# Reading an Arginine-Rich Site: Antibody Changes Against Acylphosphatase

The most distinctive feature of this site is an arginine at the middle of a charged helix. Three separate side chains of the starting antibody reach for it, two of them acidic. It has arginine neighbours on the same helix, and around them lie a glycine-containing loop and a hydrophobic stretch near the end of the chain. The target is acylphosphatase, a small enzyme that hydrolyses acylphosphates. The binder is an antibody Fv, made of a heavy-chain and a light-chain variable domain.

Structures and outcomes alike were computed, not measured; the binding calls express how good each interface was predicted to be, and no experiment stands behind them.

Target sequence: MKSNEKTIMHATINVYGHVQGVSFRAYTRRKAQELDLKGYVKNLRDGTVLIEVEGPKDKIKQLYEWAKTSGSPASEVSGADISWSAQLKNYKIFQIELF

Starting antibody: VH: QVQLVQSGAEVKKPGASVKVSCKASGYTFTDYDMSWVRQAPGQGLEWMGVILPNGGTNYAQKLQGRVTMTTDTSTSTAYMELRSLRSDDTAVYYCARTRDEILQVWGQGTTVTVSS VL: DIQMTQSPSSLSASVGDRVTITCRASEDIDILLSWYQQKPGKAPKLLIYAANKLQTGVPSRFSGSGSGTDFTLTISSLQPEDFATYYCQQAYFGTTFGQGTKLEIK

In silico complex, binder last:
């Protein structure tokens, strides 16, 4: 039994590439809702996408792998980073944030 | 102040191409996207596509293959080219400075008439 | 594709009236909804973004509300200069405009 995969964690994901103007945030929200994850996704001024997300570690890893390898249909992801924290913000929903 | 000034009206025959320019001033050109929207006579607004500062584009599916959007950062100018023109491409064409798909500031519009 | 349906298609109202225009999305678009005003022969002008945020320079009689699929633009006290066509626009999956609402002043 892998109890760590059921522990609620906070993660920060940064996504690089052609990831803005391609509905990336909308597809991220859809994927996060399917995984029952909470947090937000935001376009950054440097052309990257930021995801702040909370939930079970194994579900966050699924979101991360999707963002890193697939992204939205029109996107071209060149890379992604993930960093973990046990300090929770206790998001209630997964939402899109604007600049 | 932020301003988008578009090229003048065009009259074209079916099968031709048109290239509309949009000169930006009053802001850092590479900090914002540029969207293109058209409006046929008496009709609503139709989104055509967007070009990002890095040159990435996303076009309306209906126009995929006929439209090309480019920019020239040295002159702060965006371009939209529509090829294989048809009579139903007759419209006013607008550029709009965009962030997060919010069309904040619009050009004055360019009338393109396609007639035989 | 997300379809945006505006109601009504047109309306007439008097100066001082409270006017409400609605916009319905075919699927949940969060708060990614903008409103534009277009006067005859002119380019559109942004009024409201993110469903309820007033663009700089827009009079406070304009307001927006809603989230998900149902959105409303309200003009609290109609002025003669508000004669125009109003468009909603979703920014969730690509960009789609509503068909427009023509507001005529009596």

Residues are numbered sequentially along each chain. The distinctive arginine is target R29. In the starting model, light-chain D28 and D30 formed salt bridges with it, and light-chain Y92 hydrogen-bonded to it. Light-chain E27 paired with target R30, and heavy-chain D100 with target R25. Elsewhere, the side chain of heavy-chain N58 hydrogen-bonded to the backbone of target G21, while heavy-chain L52 rested on target Q20.

Each step below made one change to the best design so far, and a change was carried forward only if the result was predicted to be better.

## Step 1: heavy-chain L52->W

This change was in CDR-H2, the second heavy-chain loop. Judged against the best design so far, L52->W was predicted to confer diminished binding to the target, so L52 stayed. The leucine had packed against target Q20; the tryptophan lay against target H18 instead. Heavy-chain R99 gained contact with target R45, but two polar links disappeared: the N58 hydrogen bond to the G21 backbone and the E27 salt bridge with R30. A likely reason is that the much larger ring could not take leucine's place without disturbing its surroundings.

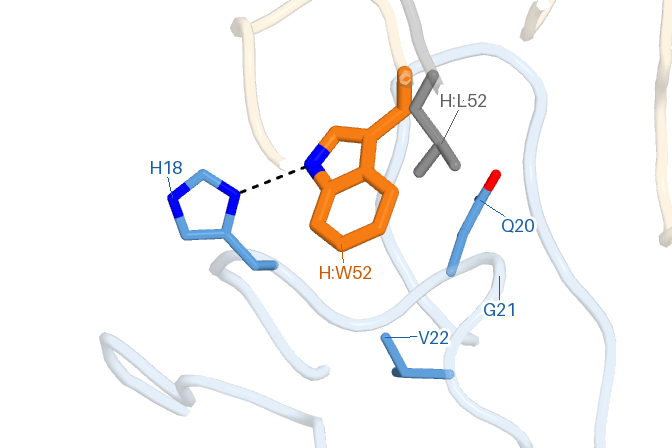
Close-up of heavy-chain L52->W, with target residues H18, Q20, G21 and V22. In every panel, a dashed line is a polar contact in that particular model; the text counts only contacts that most of the models share.

## Step 2: light-chain D28->M

D28 sits in CDR-L1, the first light-chain loop. All told, the D28->M variant was predicted to bind the target more weakly, and the aspartate was kept. Before the change, D28 formed a salt bridge with target R29. The methionine made no lasting contact with the target, and the nearby salt bridge between light-chain E27 and target R30 was lost as well. The probable cause is charge: methionine is neutral and cannot pair with an arginine.

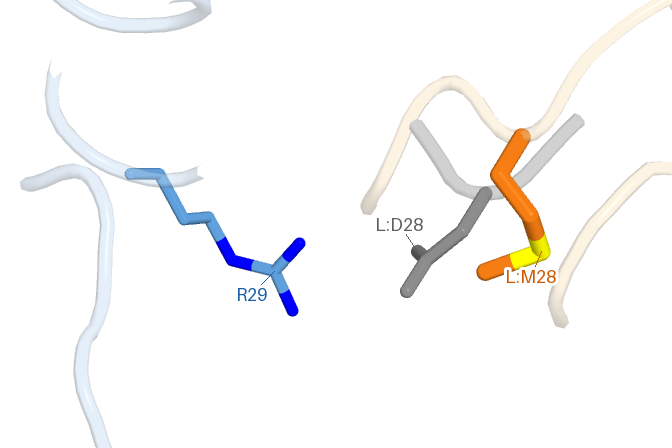
Close-up of light-chain D28->M, with target residue R29.

## Step 3: light-chain Y92->W

Y92 belongs to CDR-L3, the third light-chain loop. Affinity annotation (Y92->W): a large predicted decline from the best design so far, which therefore stood unchanged. The tyrosine had packed on target A26, R29 and I96 and hydrogen-bonded to R29. The tryptophan kept only the A26 contact. Its neighbour F93 lost its packing on A26 and R30 while picking up S23, and heavy-chain D100 no longer packed on F99, although light-chain Y49 now did. Both side chains are aromatic, so the difference probably lies in tryptophan's greater bulk and the loss of tyrosine's hydroxyl.

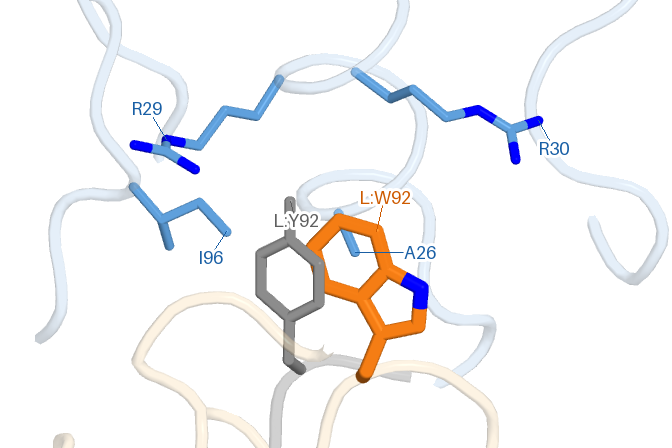
Close-up of light-chain Y92->W, with target residues A26, R29, R30 and I96.

## Step 4: heavy-chain R99->W

R99 is in CDR-H3, the third heavy-chain loop. Judged against the best design so far, R99->W was predicted to confer greatly diminished binding to the target, and R99 was retained. The arginine had packed on target F99 despite sitting close to R45, which carries the same charge. The tryptophan removed that repulsion and touched more of the target, reaching N43, L44, R45 and F99. Yet neighbouring D100 lost its packing on F99. The bulky ring may have crowded D100; in any case, more contact at one position did not mean a better predicted interface.

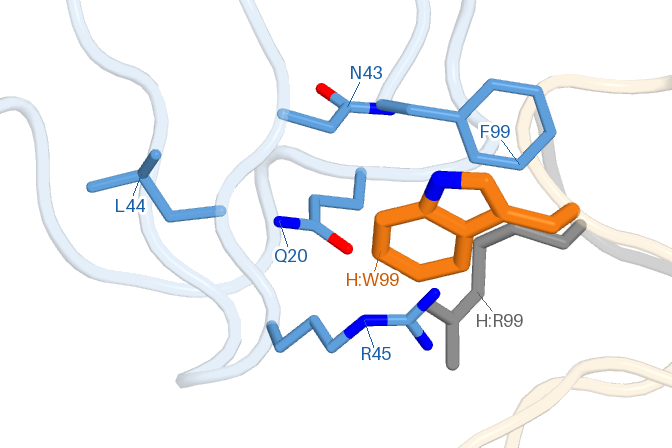
Close-up of heavy-chain R99->W, with target residues Q20, N43, L44, R45 and F99.

## Step 5: heavy-chain L52->I

This step returned to the CDR-H2 position of Step 1 with a side chain of leucine's own size. All told, the L52->I variant was predicted to bind the target more weakly, so the leucine remained. Its packing on target Q20 shrank to a marginal touch, and no other contact changed. Since leucine and isoleucine are equally greasy and differ only in branching, shape is the likeliest explanation.

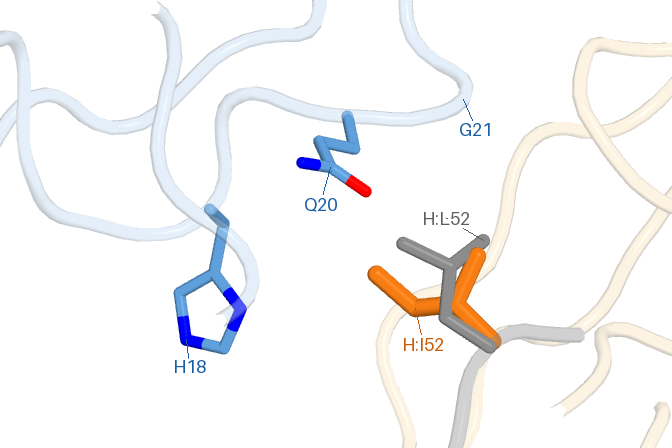
Close-up of heavy-chain L52->I, with target residues H18, Q20 and G21.

## Step 6: heavy-chain T57->E

T57 lies further along CDR-H2. Affinity annotation (T57->E): no clear predicted departure from the best design so far, and the threonine was kept. T57 had only grazed target H18, and the glutamate did no more. The added negative charge found no partner among the target's arginines, which probably explains why it brought no benefit.

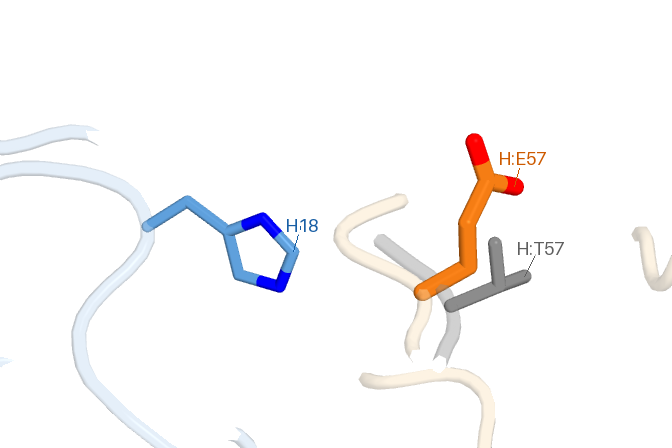
Close-up of heavy-chain T57->E, with target residue H18.

## Step 7: heavy-chain I102->V

I102 is in CDR-H3, near the hydrophobic end of the target. Judged against the best design so far, I102->V was predicted to confer about the same binding, so I102 stayed. The isoleucine had made only slight contact with target L98 and F99, whereas the valine packed on F99. Heavy-chain R99 also gained contact with R45, and light-chain Y49 with F99. These small gains did not register in the predicted outcome, and the contacts do not show why.

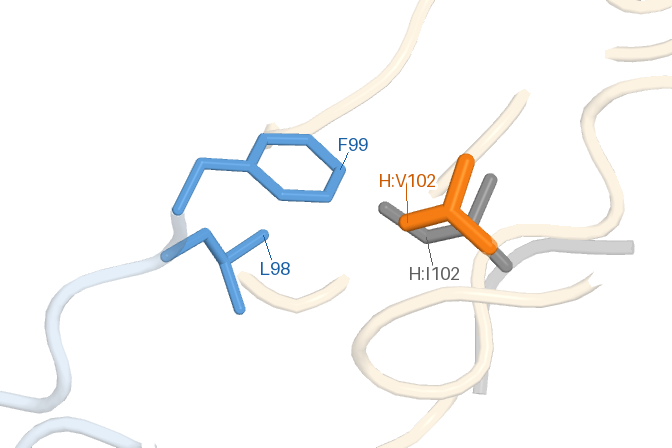
Close-up of heavy-chain I102->V, with target residues L98 and F99.

## Step 8: heavy-chain G56->Y

G56 sits in CDR-H2, facing the target's glycine-containing loop. All told, the G56->Y variant was predicted to bind the target more strongly, and it became the best design so far. Glycine has no side chain, and this one had barely met target H18. The tyrosine packed on both G17 and H18, and heavy-chain R99 gained contact with R45. The likely benefit is an aromatic surface where there had been almost nothing.

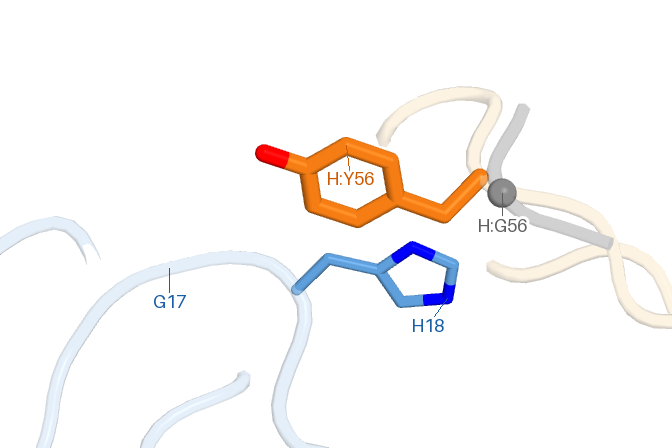
Close-up of heavy-chain G56->Y, with target residues G17 and H18.

## Step 9: heavy-chain Y56->L

This change replaced the newly adopted tyrosine. Affinity annotation (Y56->L): a predicted decline from the best design so far, so Y56 was kept. The leucine still packed on target H18 but lost G17. Filling the space with a greasy side chain was evidently not enough in the model; the broader aromatic ring probably covers this small loop better.

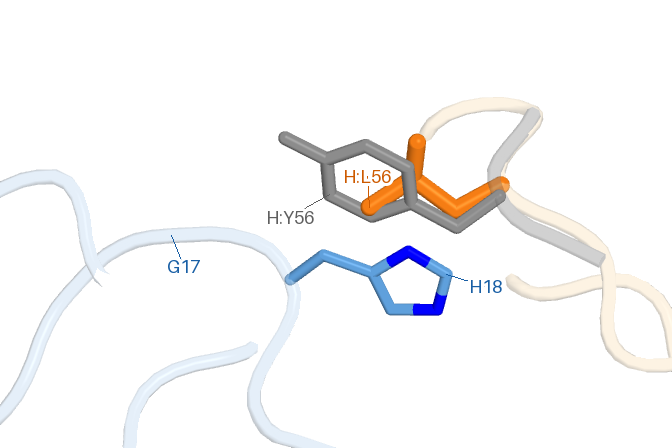
Close-up of heavy-chain Y56->L, with target residues G17 and H18.

## Step 10: heavy-chain R99->I

Here the CDR-H3 arginine of Step 4 met a smaller replacement. Judged against the best design so far, R99->I was predicted to confer about the same binding to the target, and R99 remained. The isoleucine held the packing on target F99 but gave up contact with R45, and light-chain L32 lost its packing on L98. Relief from the like charge of R45 may have offset the lost contact.

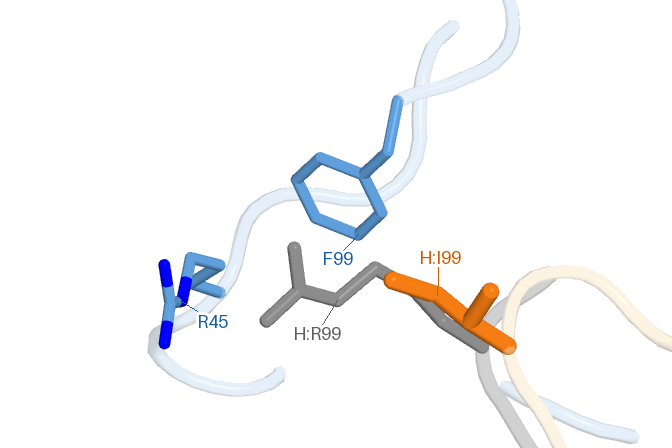
Close-up of heavy-chain R99->I, with target residues R45 and F99.

## Step 11: light-chain F93->I

F93 is in CDR-L3, beside Y92. All told, the F93->I variant was predicted to bind the target more strongly, and it replaced the best design so far. The phenylalanine had packed on target S23, A26, Y27 and R30. The isoleucine kept the first three and released R30. Heavy-chain N58 gained packing on V22, while R99 lost its contact with R45. Perhaps a smaller aliphatic side chain suits this patch better, but the contact list alone does not settle the matter.

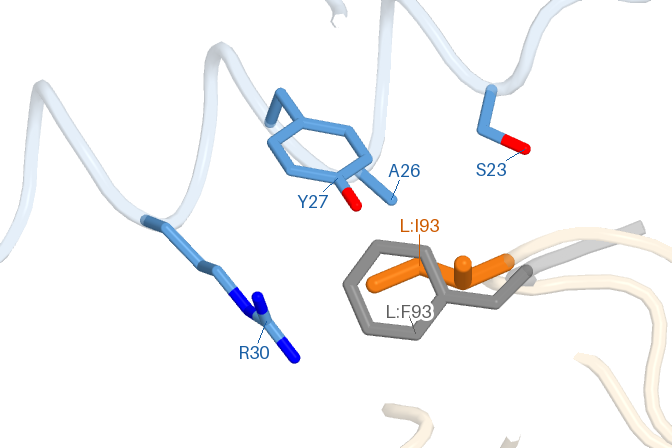
Close-up of light-chain F93->I, with target residues S23, A26, Y27 and R30.

## Step 12: heavy-chain N58->Y

N58 is the CDR-H2 residue whose side chain hydrogen-bonded to the backbone of target G21; by now it also packed on V22. Affinity annotation (N58->Y): a large predicted decline from the best design so far, which kept its asparagine. The tyrosine lost both contacts and packed on A74 instead. Around it, L52 came away from Q20 and Y56 from G17. The larger ring probably displaced its neighbours as well as costing the hydrogen bond.

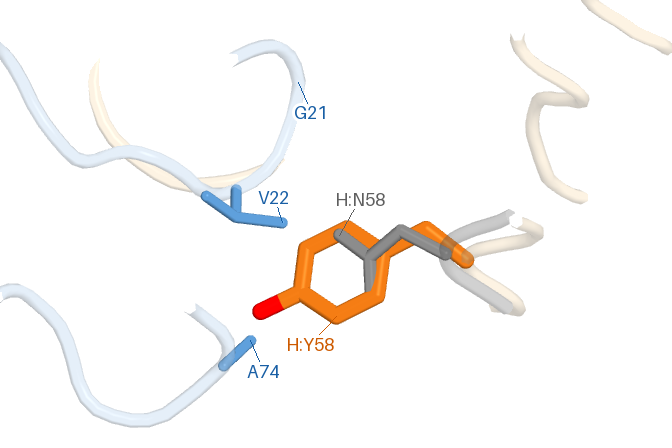
Close-up of heavy-chain N58->Y, with target residues G21, V22 and A74.

## Step 13: heavy-chain E101->D

E101 sits in CDR-H3 next to D100. Judged against the best design so far, E101->D was predicted to confer about the same binding to the target, and E101 stayed. The glutamate had formed a salt bridge with target R25; the aspartate, one carbon shorter, only brushed G21 and R25. D100 still engaged R25, which may be why the loss went unpunished.

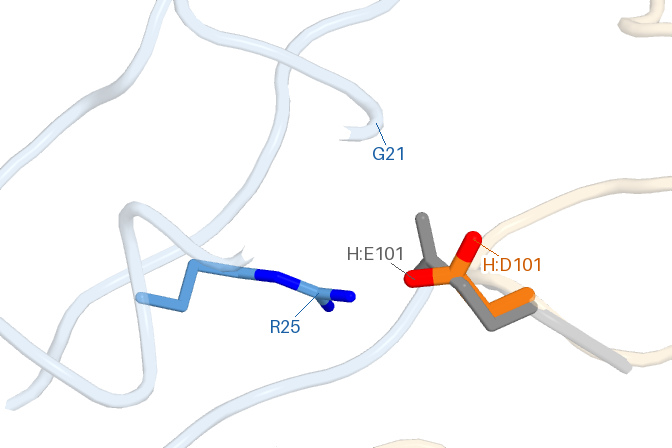
Close-up of heavy-chain E101->D, with target residues G21 and R25.

## Step 14: heavy-chain P53->A

P53 is in CDR-H2, beside L52. All told, the P53->A variant was predicted to bind the target no differently, so the proline was kept. Neither residue made lasting contact with the target. Nearby, N58 gained a hydrogen bond to H18 but lost its packing on V22, while R99 touched R45 and I102 touched F99. These shifts brought no clear net change.

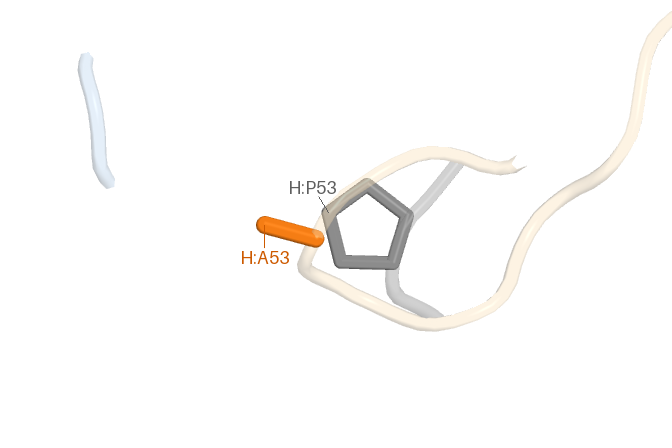
Close-up of heavy-chain P53->A, with no target residue close enough to be drawn.

## Step 15: heavy-chain T57->Q

This was a second change at T57, now to a longer, uncharged polar side chain. Affinity annotation (T57->Q): no clear predicted departure from the best design so far, and T57 remained. Like the threonine, the glutamine only skimmed target H18, so there was little for the change to improve or spoil.

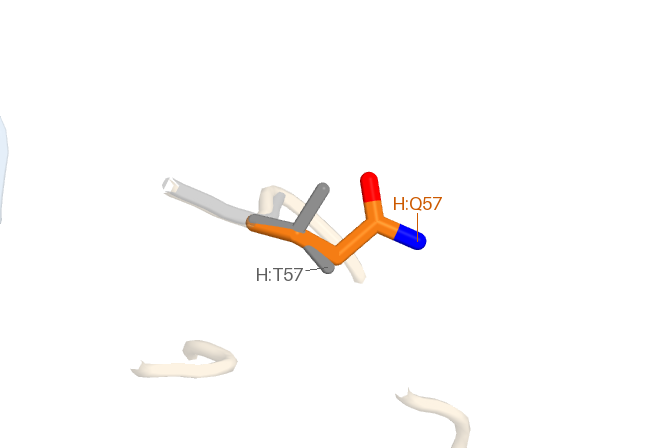
Close-up of heavy-chain T57->Q, with no target residue close enough to be drawn.

## The overall best design

The overall best design was the one from Step 11, carrying heavy-chain G56->Y and light-chain F93->I. It was predicted to be far better than the starting antibody.

Final antibody: VH: QVQLVQSGAEVKKPGASVKVSCKASGYTFTDYDMSWVRQAPGQGLEWMGVILPNGYTNYAQKLQGRVTMTTDTSTSTAYMELRSLRSDDTAVYYCARTRDEILQVWGQGTTVTVSS VL: DIQMTQSPSSLSASVGDRVTITCRASEDIDILLSWYQQKPGKAPKLLIYAANKLQTGVPSRFSGSGSGTDFTLTISSLQPEDFATYYCQQAYIGTTFGQGTKLEIK

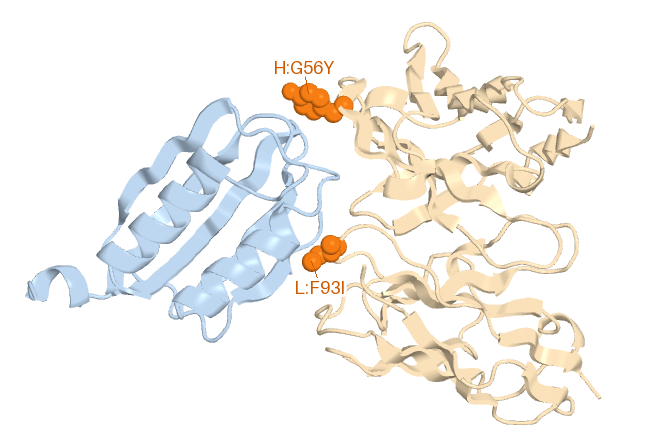
The whole final complex, with the target in pale blue, the binder in pale orange and the side chains that differ from the start as orange spheres.

## What this target wants from a binder

The predictions favor acidic side chains opposite the arginine helix. Light-chain D28 is the tested case: losing its charge was predicted to weaken binding. E27, D30 and heavy-chain D100 also form salt bridges there, but were never changed, so their importance is inferred. Heavy-chain E101 seems more forgiving, at least towards aspartate.

Beside those charges, light-chain Y92 appears to need an aromatic ring with a hydroxyl, and tryptophan was a poor substitute. At light-chain 93, isoleucine was preferred to phenylalanine.

On the glycine-containing loop, the predictions favor tyrosine at heavy-chain 56, over both glycine and leucine. They favor leucine at 52, over both tryptophan and isoleucine, and asparagine at 58, where its side chain can reach the G21 backbone. Heavy-chain 57 and 53 offered little leverage in the changes tried.

The main thing to avoid is a large ring forced into an occupied spot: tryptophan at heavy-chain 52 or 99 or light-chain 92, and tyrosine at heavy-chain 58, were all predicted to weaken binding. At heavy-chain 99, isoleucine was tolerated, so the arginine itself does not seem essential. A large side chain looked useful at heavy-chain 56, where glycine had left the surface nearly uncovered.